Interviewer: The target is the ASCH domain-containing protein from Gemmobacter sp., and the binder is a nanobody. Residues are numbered straight along each chain as shown.

Target sequence: MMVAYSFKQRFAAQIADGSKAQTVRAPRRRHARPGEMIQLYAGMRSSNCVRIAPDALCTSVEPITIVFNSEGMIVGIWIDGAMVEDMDRFALADGFESLAAMSEFWATSHGLSREFRGVLVRWVPVIRVQQ

Starting nanobody: DVQLVESGGGLVQPGGSLRLSCAASGRTFIIVMSGWFRQAPGKAREFVVAIAGSRVYHDAVSLEGRFTISRDNAKNTVYLQINSLRPEDTAVYYCASVFTSDDSDDDEYKSSTYWGQGTLVTVSS

In silico complex, binder last:
């Protein structure tokens, strides 16, 4: 069964060109599993719901913890218990210009909290070649 | 329709190398992504490496550096070079490829995923 993920429009171009191939999500009843195809949408619960990239092949779904300081800045990221050493590169891979931009997005979207626990879903994008 | 056939598996000693091949045959389609997964006895299938366009996607740190994917588009064949083999690499290796359909009425976002039957790699002294 194919799982769908919805994204804010700001990420649509990066997902379409393959420069963003991961997403951090809250725990749910069912996330994708490695080897399953996933659907990629923008605005999935709105009248403007659109597919933004071809179905992609999920490669991993790992637990992730993100820790914030009192100002809402990200100060730590753990994937499957291993600390991410280059958080700036993680932010770029997640579709942000910087760790600061990622921190601001999280604070704006989720309010200030000390910790987020969820899953990191990664995929290999399907990039069509013009014929 | 489309078939993927893996080859190159076998019994090797620790520290050895193998080159696995995944040849696509049948109706000609544009391959937009090819990748390798593996499944050890009693374990879940896990991602190894994939190539899509000019980008290569690797699984976690434990697989980096020993696994190299390459593609020969003229032969519709994808290769997996495995170096410095360890007993923990013992598994059935599966290739997966994503093809575009040439049907004119298909959803432009729809793609077809095909899997090979697998090739066994056994690493033992």
């Amino acid at each position: 069964m194919m799982v769908a993920y919805s994204f804010k429009q700001r990420f649509a171009a990066q997902i379409a060109d393959g420069s963003k191939a991961q997403t951090v999500r809250a725990p749910r009843r069912r996330h994708a599993r490695p080897g399953e195809m996933i659907q990629l949408y923008a605005g999935m619960r709105s009248s403007n719901c659109v597919r933004i990239a071809p179905d992609a092949l999920c490669t991993s779904v790992e637990p992730i913890t993100i820790v914030f300081n009192s100002e809402g800045m990200i100060v730590g990221i753990w994937i499957d218990g291993a600390m991410v050493e280059d958080m700036d590169r993680f932010a770029l891979a997640d579709g942000f210009e910087s760790l600061a931009a990622m921190s601001e997005f999280w604070a704006t979207s989720h309010g200030l909290s000390r910790e987020f626990r969820g899953v990191l879903v990664r995929w290999v994008p399907v990039i069509r070649v013009q014929q | 329709d489309v078939q993927l056939v893996e080859s190159g598996g076998g019994l090797v000693q620790p520290g050895g190398s193998l080159r696995l091949s995944c040849a696509a045959s049948g109706r000609t389609f544009i391959i937009v992504m090819s990748g390798w997964f593996r499944q050890a006895p009693g374990k879940a299938r896990e991602f190894v490496v994939a190539i899509a366009g000019s980008r290569v996607y690797h699984d976690a740190v434990s697989l980096e550096g020993r696994f190299t994917i390459s593609r020969d588009n003229a032969k519709n064949t994808v290769y997996l070079q495995i170096n410095s083999l360890r007993p923990e690499d013992t598994a059935v290796y599966y290739c997966a490829s994503v093809f575009t359909s040439d049907d004119s009425d298909d959803d432009e976002y729809k793609s077809s995923t095909y899997w090979g039957q697998g090739t066994l790699v056994t690493v033992s002294s």

How does the starting design sit?

Designer: Its third loop, CDR3, does much of the work. Tyr109 lies over the target's Arg51, Ala53 and Pro54 and pairs backbone to backbone with the target's Asp55. Asp107 forms a salt bridge with Arg51, and the backbone of Glu108 hydrogen-bonds to the target's Arg128. Val98 packs on the target's Val126, which Val32 of CDR1 also touches. Met33, beside it, covers the target's Leu57 and Val124. In CDR2, Arg55 rests on the target's Gly18 and Ser19. Framework residues Phe37, Phe47 and Trp115 add contacts along the target's strands. The structures and the binding effects alike are computed estimates, and only experiments could confirm them.

Interviewer: Each mutant starts from the best design so far. Take S111Y, in CDR3. Upgrade or downgrade?

Designer: A large downgrade, by prediction, so the starting design stays. Ser111 only grazes the target's Met37, Asp55 and Val126. With Tyr111, the prediction no longer settles on a reliable placement. Tyrosine is much bulkier, so crowding is a plausible cause.

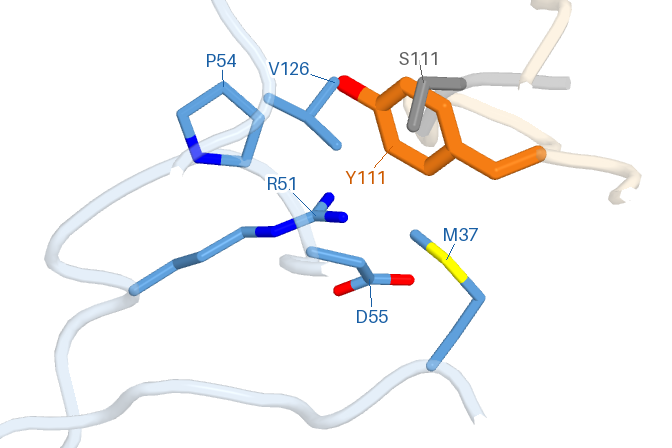
S111Y, with the old side chain in gray, the new one in orange and the target's Met37, Arg51, Pro54, Asp55 and Val126 in blue. In every panel, a dashed line is a polar contact in that particular model; a bond that most other predictions lack is treated as absent in the text.

Interviewer: Next is V32F/A50L, one substitution in CDR1 and one in CDR2. How well does that bind?

Designer: Probably far less well than before, so it is dropped. Val32 packs on the target's Val126 and Ile127, and Ala50 on its Val124. Neither replacement has a dependable modelled contact. Both side chains are larger, so poor fit is a reasonable inference, but the pair can't show which one does the harm.

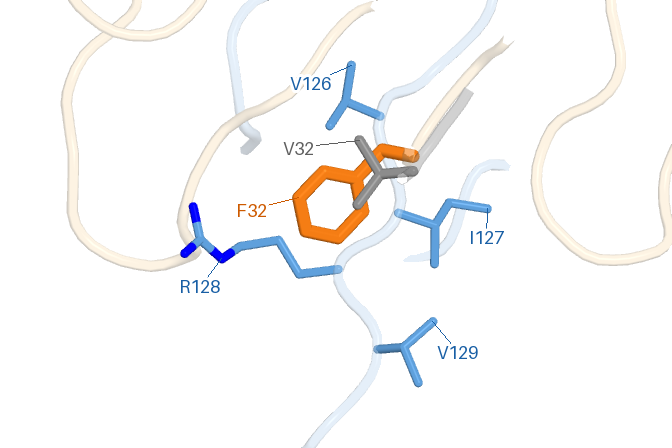
V32F from the double mutant, laid onto the earlier design's pose beside the target's Val126, Ile127, Arg128 and Val129.

Interviewer: I need something at least as good as the best design so far. Does D102Y, in CDR3, clear that bar?

Designer: No, it is predicted to fall far short, and the starting design still stands. Asp102 has no steady contact with the target, and Tyr102 gets no trustworthy placement. The contacts don't explain why the loss is so large.

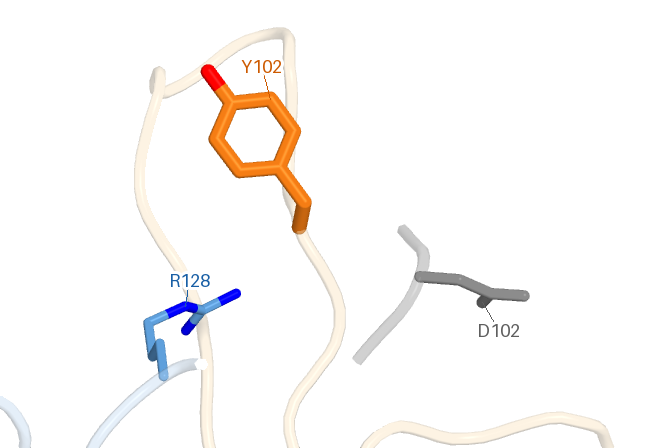
D102Y, laid onto the earlier design's pose near the target's Arg128.

Interviewer: Would R55H/T100Y, in CDR2 and CDR3, bind any differently?

Designer: Yes, much more weakly, according to the prediction, so neither substitution is kept. Arg55 packs on the target's Gly18 and Ser19, and Thr100 on its Arg128. Both contacts become unreliable in the mutant. Histidine is shorter than arginine and tyrosine bulkier than threonine, so either could spoil the fit; they aren't tested apart.

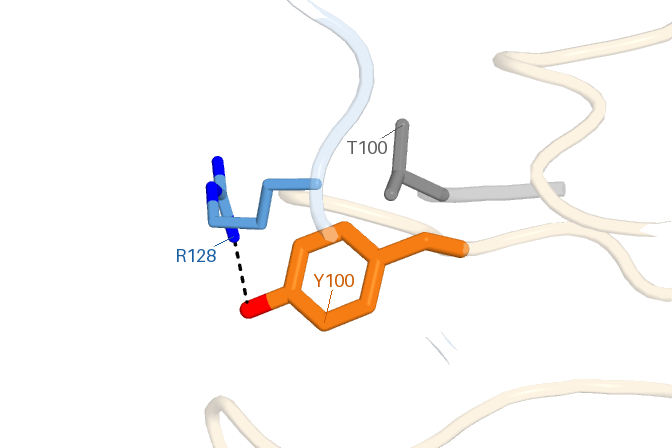
T100Y from the double mutant, beside the target's Arg128.

Interviewer: Now M33V/V98I, in CDR1 and CDR3. Upgrade or downgrade?

Designer: A predicted upgrade, and it becomes the best design so far. Val33 keeps the contact with the target's Val124 but gives up Leu57. Ile98 keeps Val126 and adds the target's Met37 and Leu57. Phe37 also gains Pro34, while Phe47 and Ala50 lose Val124 and Arg55 loses Ser19. The larger greasy side chain at 98 may fill the strand surface better, but the credit can't be divided between the two.

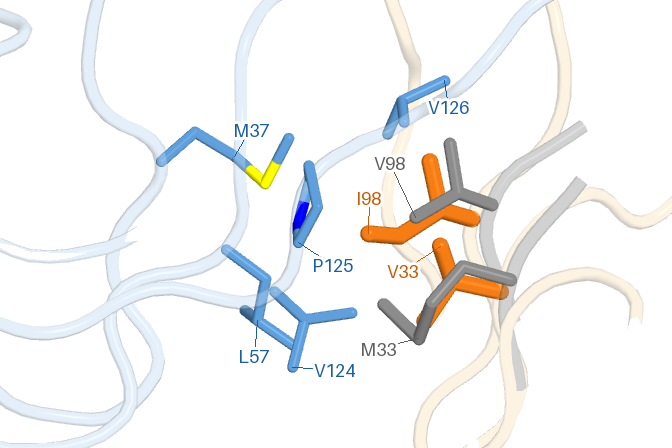
M33V/V98I, with the target's Met37, Leu57, Val124, Pro125 and Val126.

Interviewer: On that new background, how well does S111D bind?

Designer: Probably far less well, so Ser111 stays. It lightly touches the target's Met37, Pro54, Asp55 and Val126, and Asp111 has no reliable placement there. A negative charge near the target's own Asp55 would be expected to repel it.

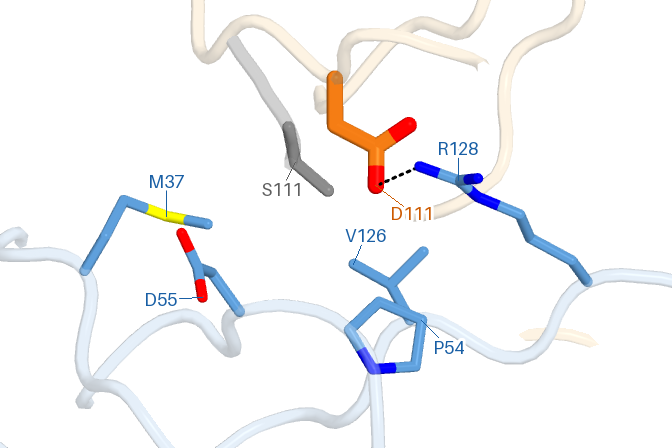
S111D, near the target's Met37, Pro54, Asp55, Val126 and Arg128.

Interviewer: Next door is K110E. Does it match the best design so far?

Designer: No, it is predicted to fall far short, and Lys110 remains. The backbone of Lys110 hydrogen-bonds to the target's Arg128. In the mutant that bond is gone, and Glu110 only brushes the target's Asp55. Ile98 also loses Leu57. Like charges at Glu110 and Asp55 may contribute.

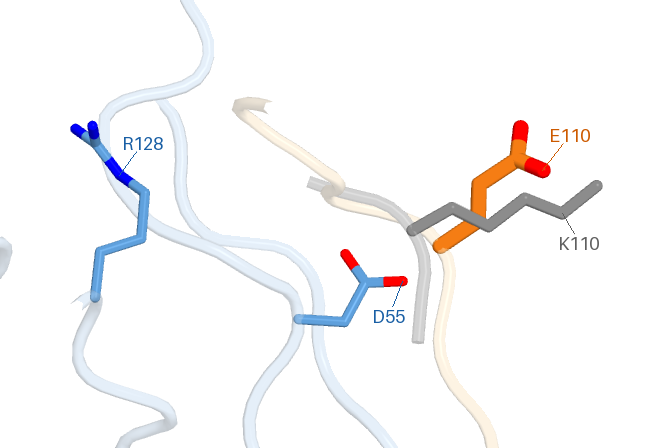
K110E, beside the target's Asp55 and Arg128.

Interviewer: Would R55K/Y109N, in CDR2 and CDR3, change the binding?

Designer: Yes, the prediction has it weaker, though not drastically, and it isn't adopted. The side chain of Arg55 hydrogen-bonds to the backbone of the target's Gly18; Lys55 barely reaches that residue. Asn109 keeps the listed contacts with Arg51, Ala53, Pro54 and Asp55. It does lose tyrosine's aromatic ring, so both substitutions remain suspects.

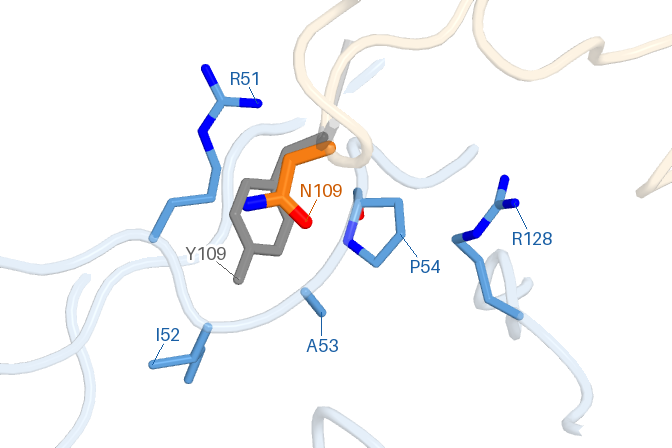
Y109N from the double mutant, over the target's Arg51, Ile52, Ala53, Pro54 and Arg128.

Interviewer: What about I98Y, at the CDR3 position that just became isoleucine? Upgrade or downgrade?

Designer: A large predicted downgrade, so Ile98 stays. It packs against the target's Met37, Leu57 and Val126, and Tyr98 finds no dependable position. A bigger side chain with a polar hydroxyl probably suits this greasy patch poorly.

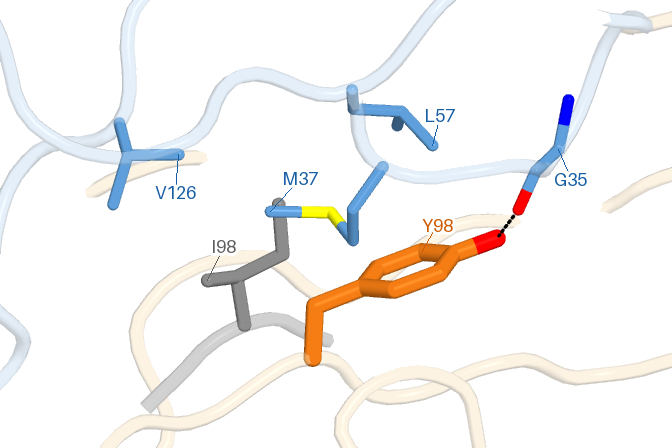
I98Y, among the target's Gly35, Met37, Leu57 and Val126.

Interviewer: Position 32 of CDR1 comes up again, with V32L. How well does the mutant bind?

Designer: Probably better than before, and it is the new best design so far. Val32 packs on the target's Val126; Leu32 does too and also reaches Arg128. Elsewhere, the backbones of Tyr109 and Ser111 gain hydrogen bonds to the target's Arg51 and Asp55, while Ile98 loses Leu57. Leucine's extra length likely accounts for the added contact with Arg128.

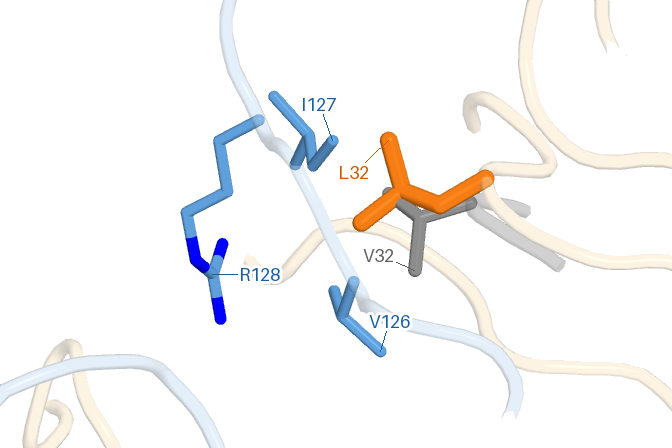
V32L, beside the target's Val126, Ile127 and Arg128.

Interviewer: Also in CDR1, does I30H clear the bar?

Designer: No, it is predicted to land far below it, so Ile30 is retained. Neither Ile30 nor His30 holds a steady contact with the target in these models. Ser111 does lose its backbone hydrogen bond and its packing on the target's Asp55, while Tyr109 gains Ile52. Those shifts are too modest to explain such a large drop.

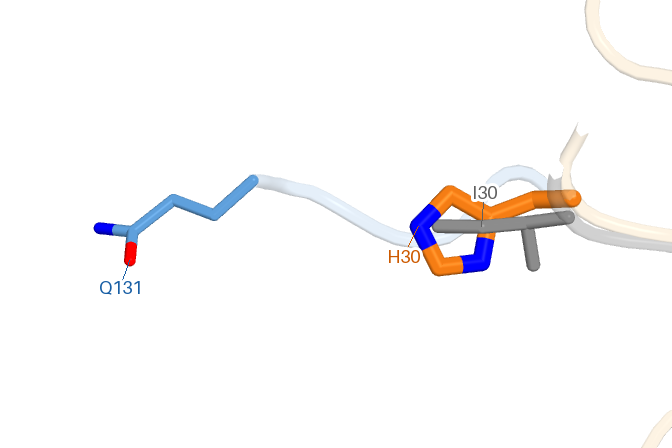
I30H, near the target's Gln131.

Interviewer: S111D returns, now alongside Leu32. Does it bind any differently?

Designer: Yes, far more weakly by prediction, so serine stays again. Ser111 now hydrogen-bonds to the target's Asp55 through both its backbone and its side chain. Asp111 trades those bonds for a salt bridge with the target's Arg128. Arg55 loses its bond to Gly18, and Tyr109 its backbone bond to Arg51. Repulsion from Asp55 may outweigh the new salt bridge.

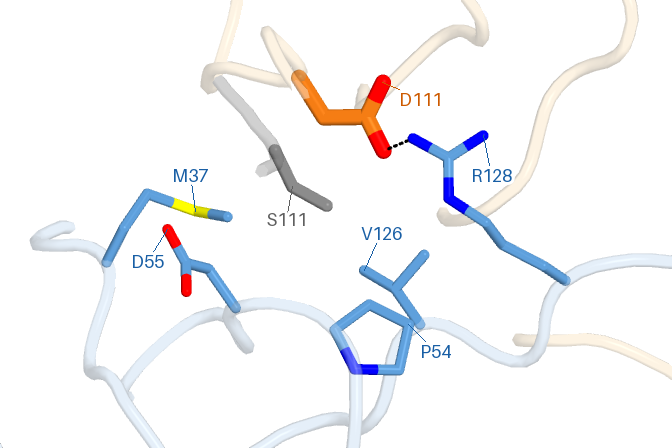
S111D on the Leu32 background, with the target's Met37, Pro54, Asp55, Val126 and Arg128.

Interviewer: Then T113L, near the end of CDR3. Upgrade or downgrade?

Designer: An upgrade, the prediction says, and it is carried forward as the best design so far. Thr113 only skims the target's Met37 and Leu57, whereas Leu113 packs on both. Ser111 loses its backbone bond to Asp55 but keeps the side-chain one. Swapping a partly polar side chain for a greasy one plausibly suits these two target residues.

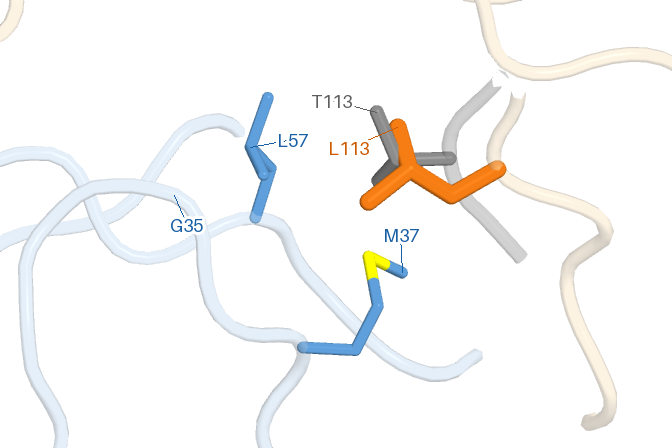
T113L, against the target's Gly35, Met37 and Leu57.

Interviewer: How well does Y109E/K110S, also in CDR3, bind?

Designer: Probably far less well, so both original residues stay. Tyr109 loses its packing on the target's Arg51, Ala53 and Pro54 and its backbone pairing with Asp55; Glu109 just touches Arg51. Ser110 lacks the backbone bond to Arg128, and Leu32 loses Arg128 too. Losing the aromatic ring may matter, but the two substitutions can't be separated.

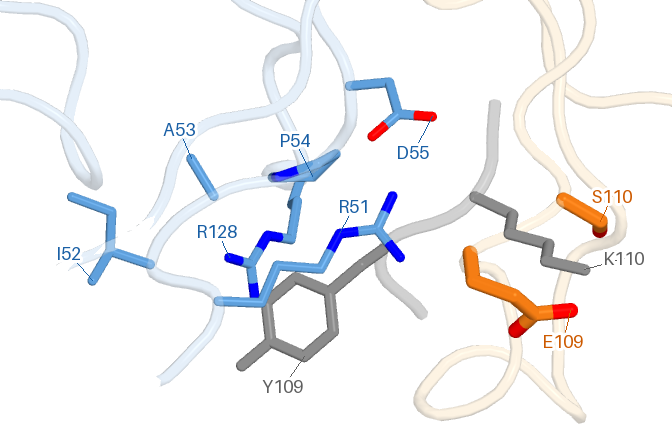
Y109E/K110S, near the target's Arg51, Ile52, Ala53, Pro54, Asp55 and Arg128.

Interviewer: Position 113 again, this time L113W. Does it at least equal the best design so far?

Designer: No, it is expected to fall far short, and Leu113 stays. Trp113 still packs on the target's Met37 and Leu57, but its surroundings change. Phe37 loses Pro34, Arg55 its bond to Gly18, and Trp115 its contact with Gly35, while Phe47 and Ala50 gain Val124. Tryptophan's bulk may be displacing its neighbours.

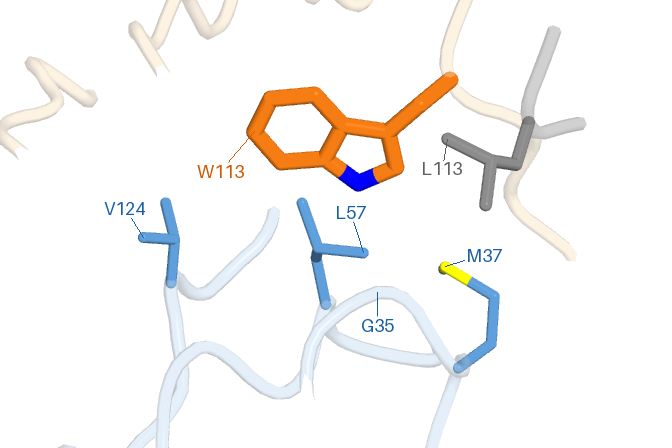
L113W, beside the target's Gly35, Met37, Leu57 and Val124.

Interviewer: S111Y gets a second look, now with Leu113 in place. Any different from the best design so far?

Designer: Essentially no different, by prediction; the best design so far keeps its serine. Tyr111 gives up the side-chain bond to the backbone of the target's Asp55 but packs on Pro54 and Val126. Phe47 gains Val124, while Leu32, Glu108 and Tyr109 each lose a contact. The new packing may offset the losses. Why tyrosine is tolerated here and not in the starting design isn't clear from the contacts.

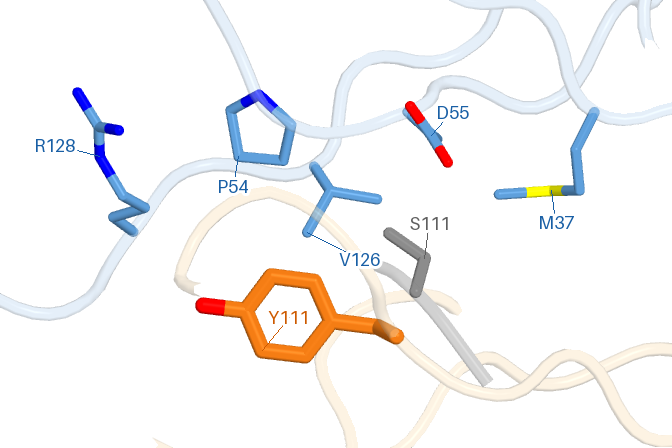
S111Y on the Leu113 background, with the target's Met37, Pro54, Asp55, Val126 and Arg128.

Interviewer: Now L32M/Y109W, in CDR1 and CDR3. Upgrade or downgrade?

Designer: A predicted downgrade, so it isn't kept. Trp109 holds all of Tyr109's contacts and adds the target's Ile52. Met32 keeps Val126 but loses Arg128, and Ile98 regains Leu57. The lost contact at 32 is one possible reason, but the pair doesn't isolate it.

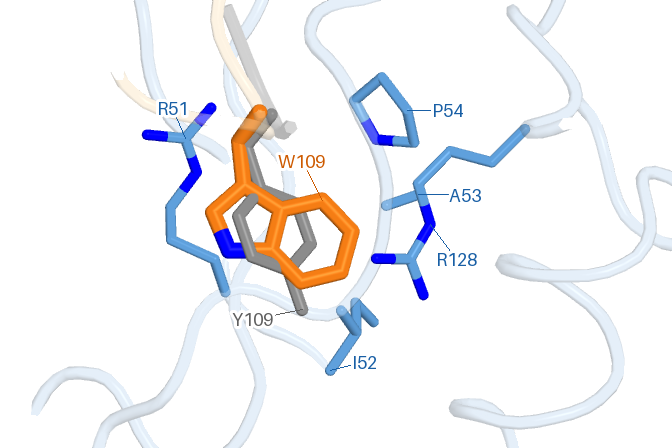
Y109W from the double mutant, over the target's Arg51, Ile52, Ala53, Pro54 and Arg128.

Interviewer: And S111E, at that same CDR3 position. How well does it bind?

Designer: Probably far less well, so it is rejected. Glu111 packs on the target's Arg128 and forms a salt bridge with it, but the side-chain bond to Asp55's backbone is gone. Leu32 loses its contact with Arg128, and Glu108 and Tyr109 lose backbone bonds to Arg128 and Arg51. As with aspartate, a negative charge near Asp55 is the likely problem.

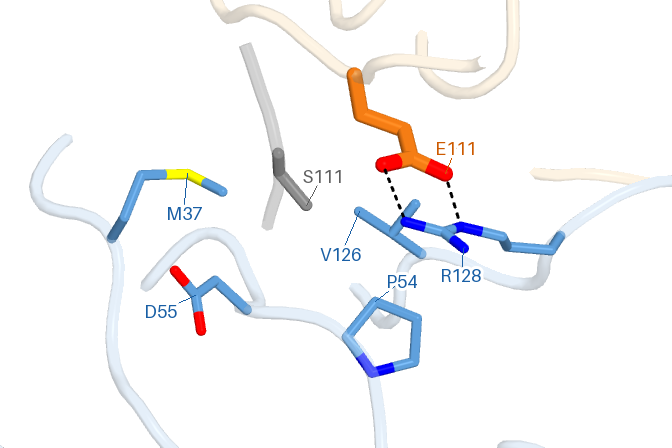
S111E, near the target's Met37, Pro54, Asp55, Val126 and Arg128.

Interviewer: So which design is the best overall?

Designer: The one carrying V32L, M33V, V98I and T113L. It is predicted to bind far better than the starting design, with a confidently modelled interface.

Final nanobody: DVQLVESGGGLVQPGGSLRLSCAASGRTFIILVSGWFRQAPGKAREFVVAIAGSRVYHDAVSLEGRFTISRDNAKNTVYLQINSLRPEDTAVYYCASIFTSDDSDDDEYKSSLYWGQGTLVTVSS

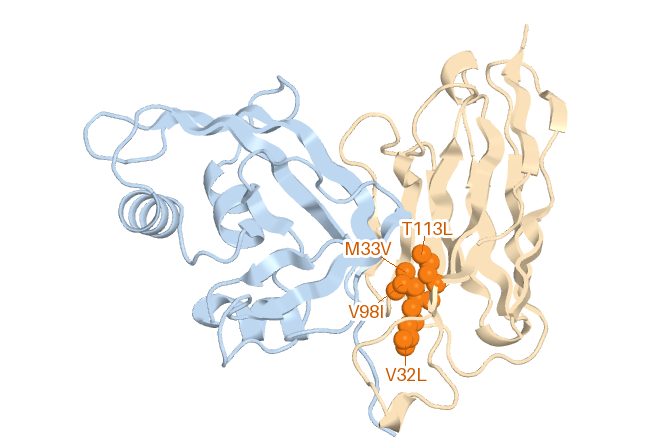
The whole final complex, with the target in pale blue, the binder in pale orange and the side chains that differ from the start as orange spheres.

Interviewer: What does this target want from a binder?

Designer: The predictions favor fitted, greasy side chains against the strand surface. Leucine at 113 suits the target's Met37 and Leu57, where tryptophan fares far worse. Isoleucine at 98 sits well on Met37 and Val126, and tyrosine does not; its gain arrived together with Val33, so the credit is shared. At 32, leucine beats valine by covering both Val126 and Arg128. Phenylalanine and methionine there appear only in losing pairs, so the case against them is weaker.

Along the target's stretch from Arg51 to Asp55, the predictions favor keeping Tyr109, with its broad packing and backbone pairing, although every substitution there came with another. Lys110 is best left alone: glutamate is strongly disfavored, and serine was tried only in a pair. At 111, a small polar serine works, and tyrosine matches it only once Leu113 is present. Acidic residues there are consistently poor, even when they reach Arg128.

Arg55 looks worth keeping for its bond to Gly18, though both of its replacements came in pairs. Ile30 and Asp102 also look best unchanged, for reasons the contacts don't reveal. Above all, avoid adding negative charge beside the target's Asp55, and don't assume that a larger side chain or a new salt bridge means stronger predicted binding.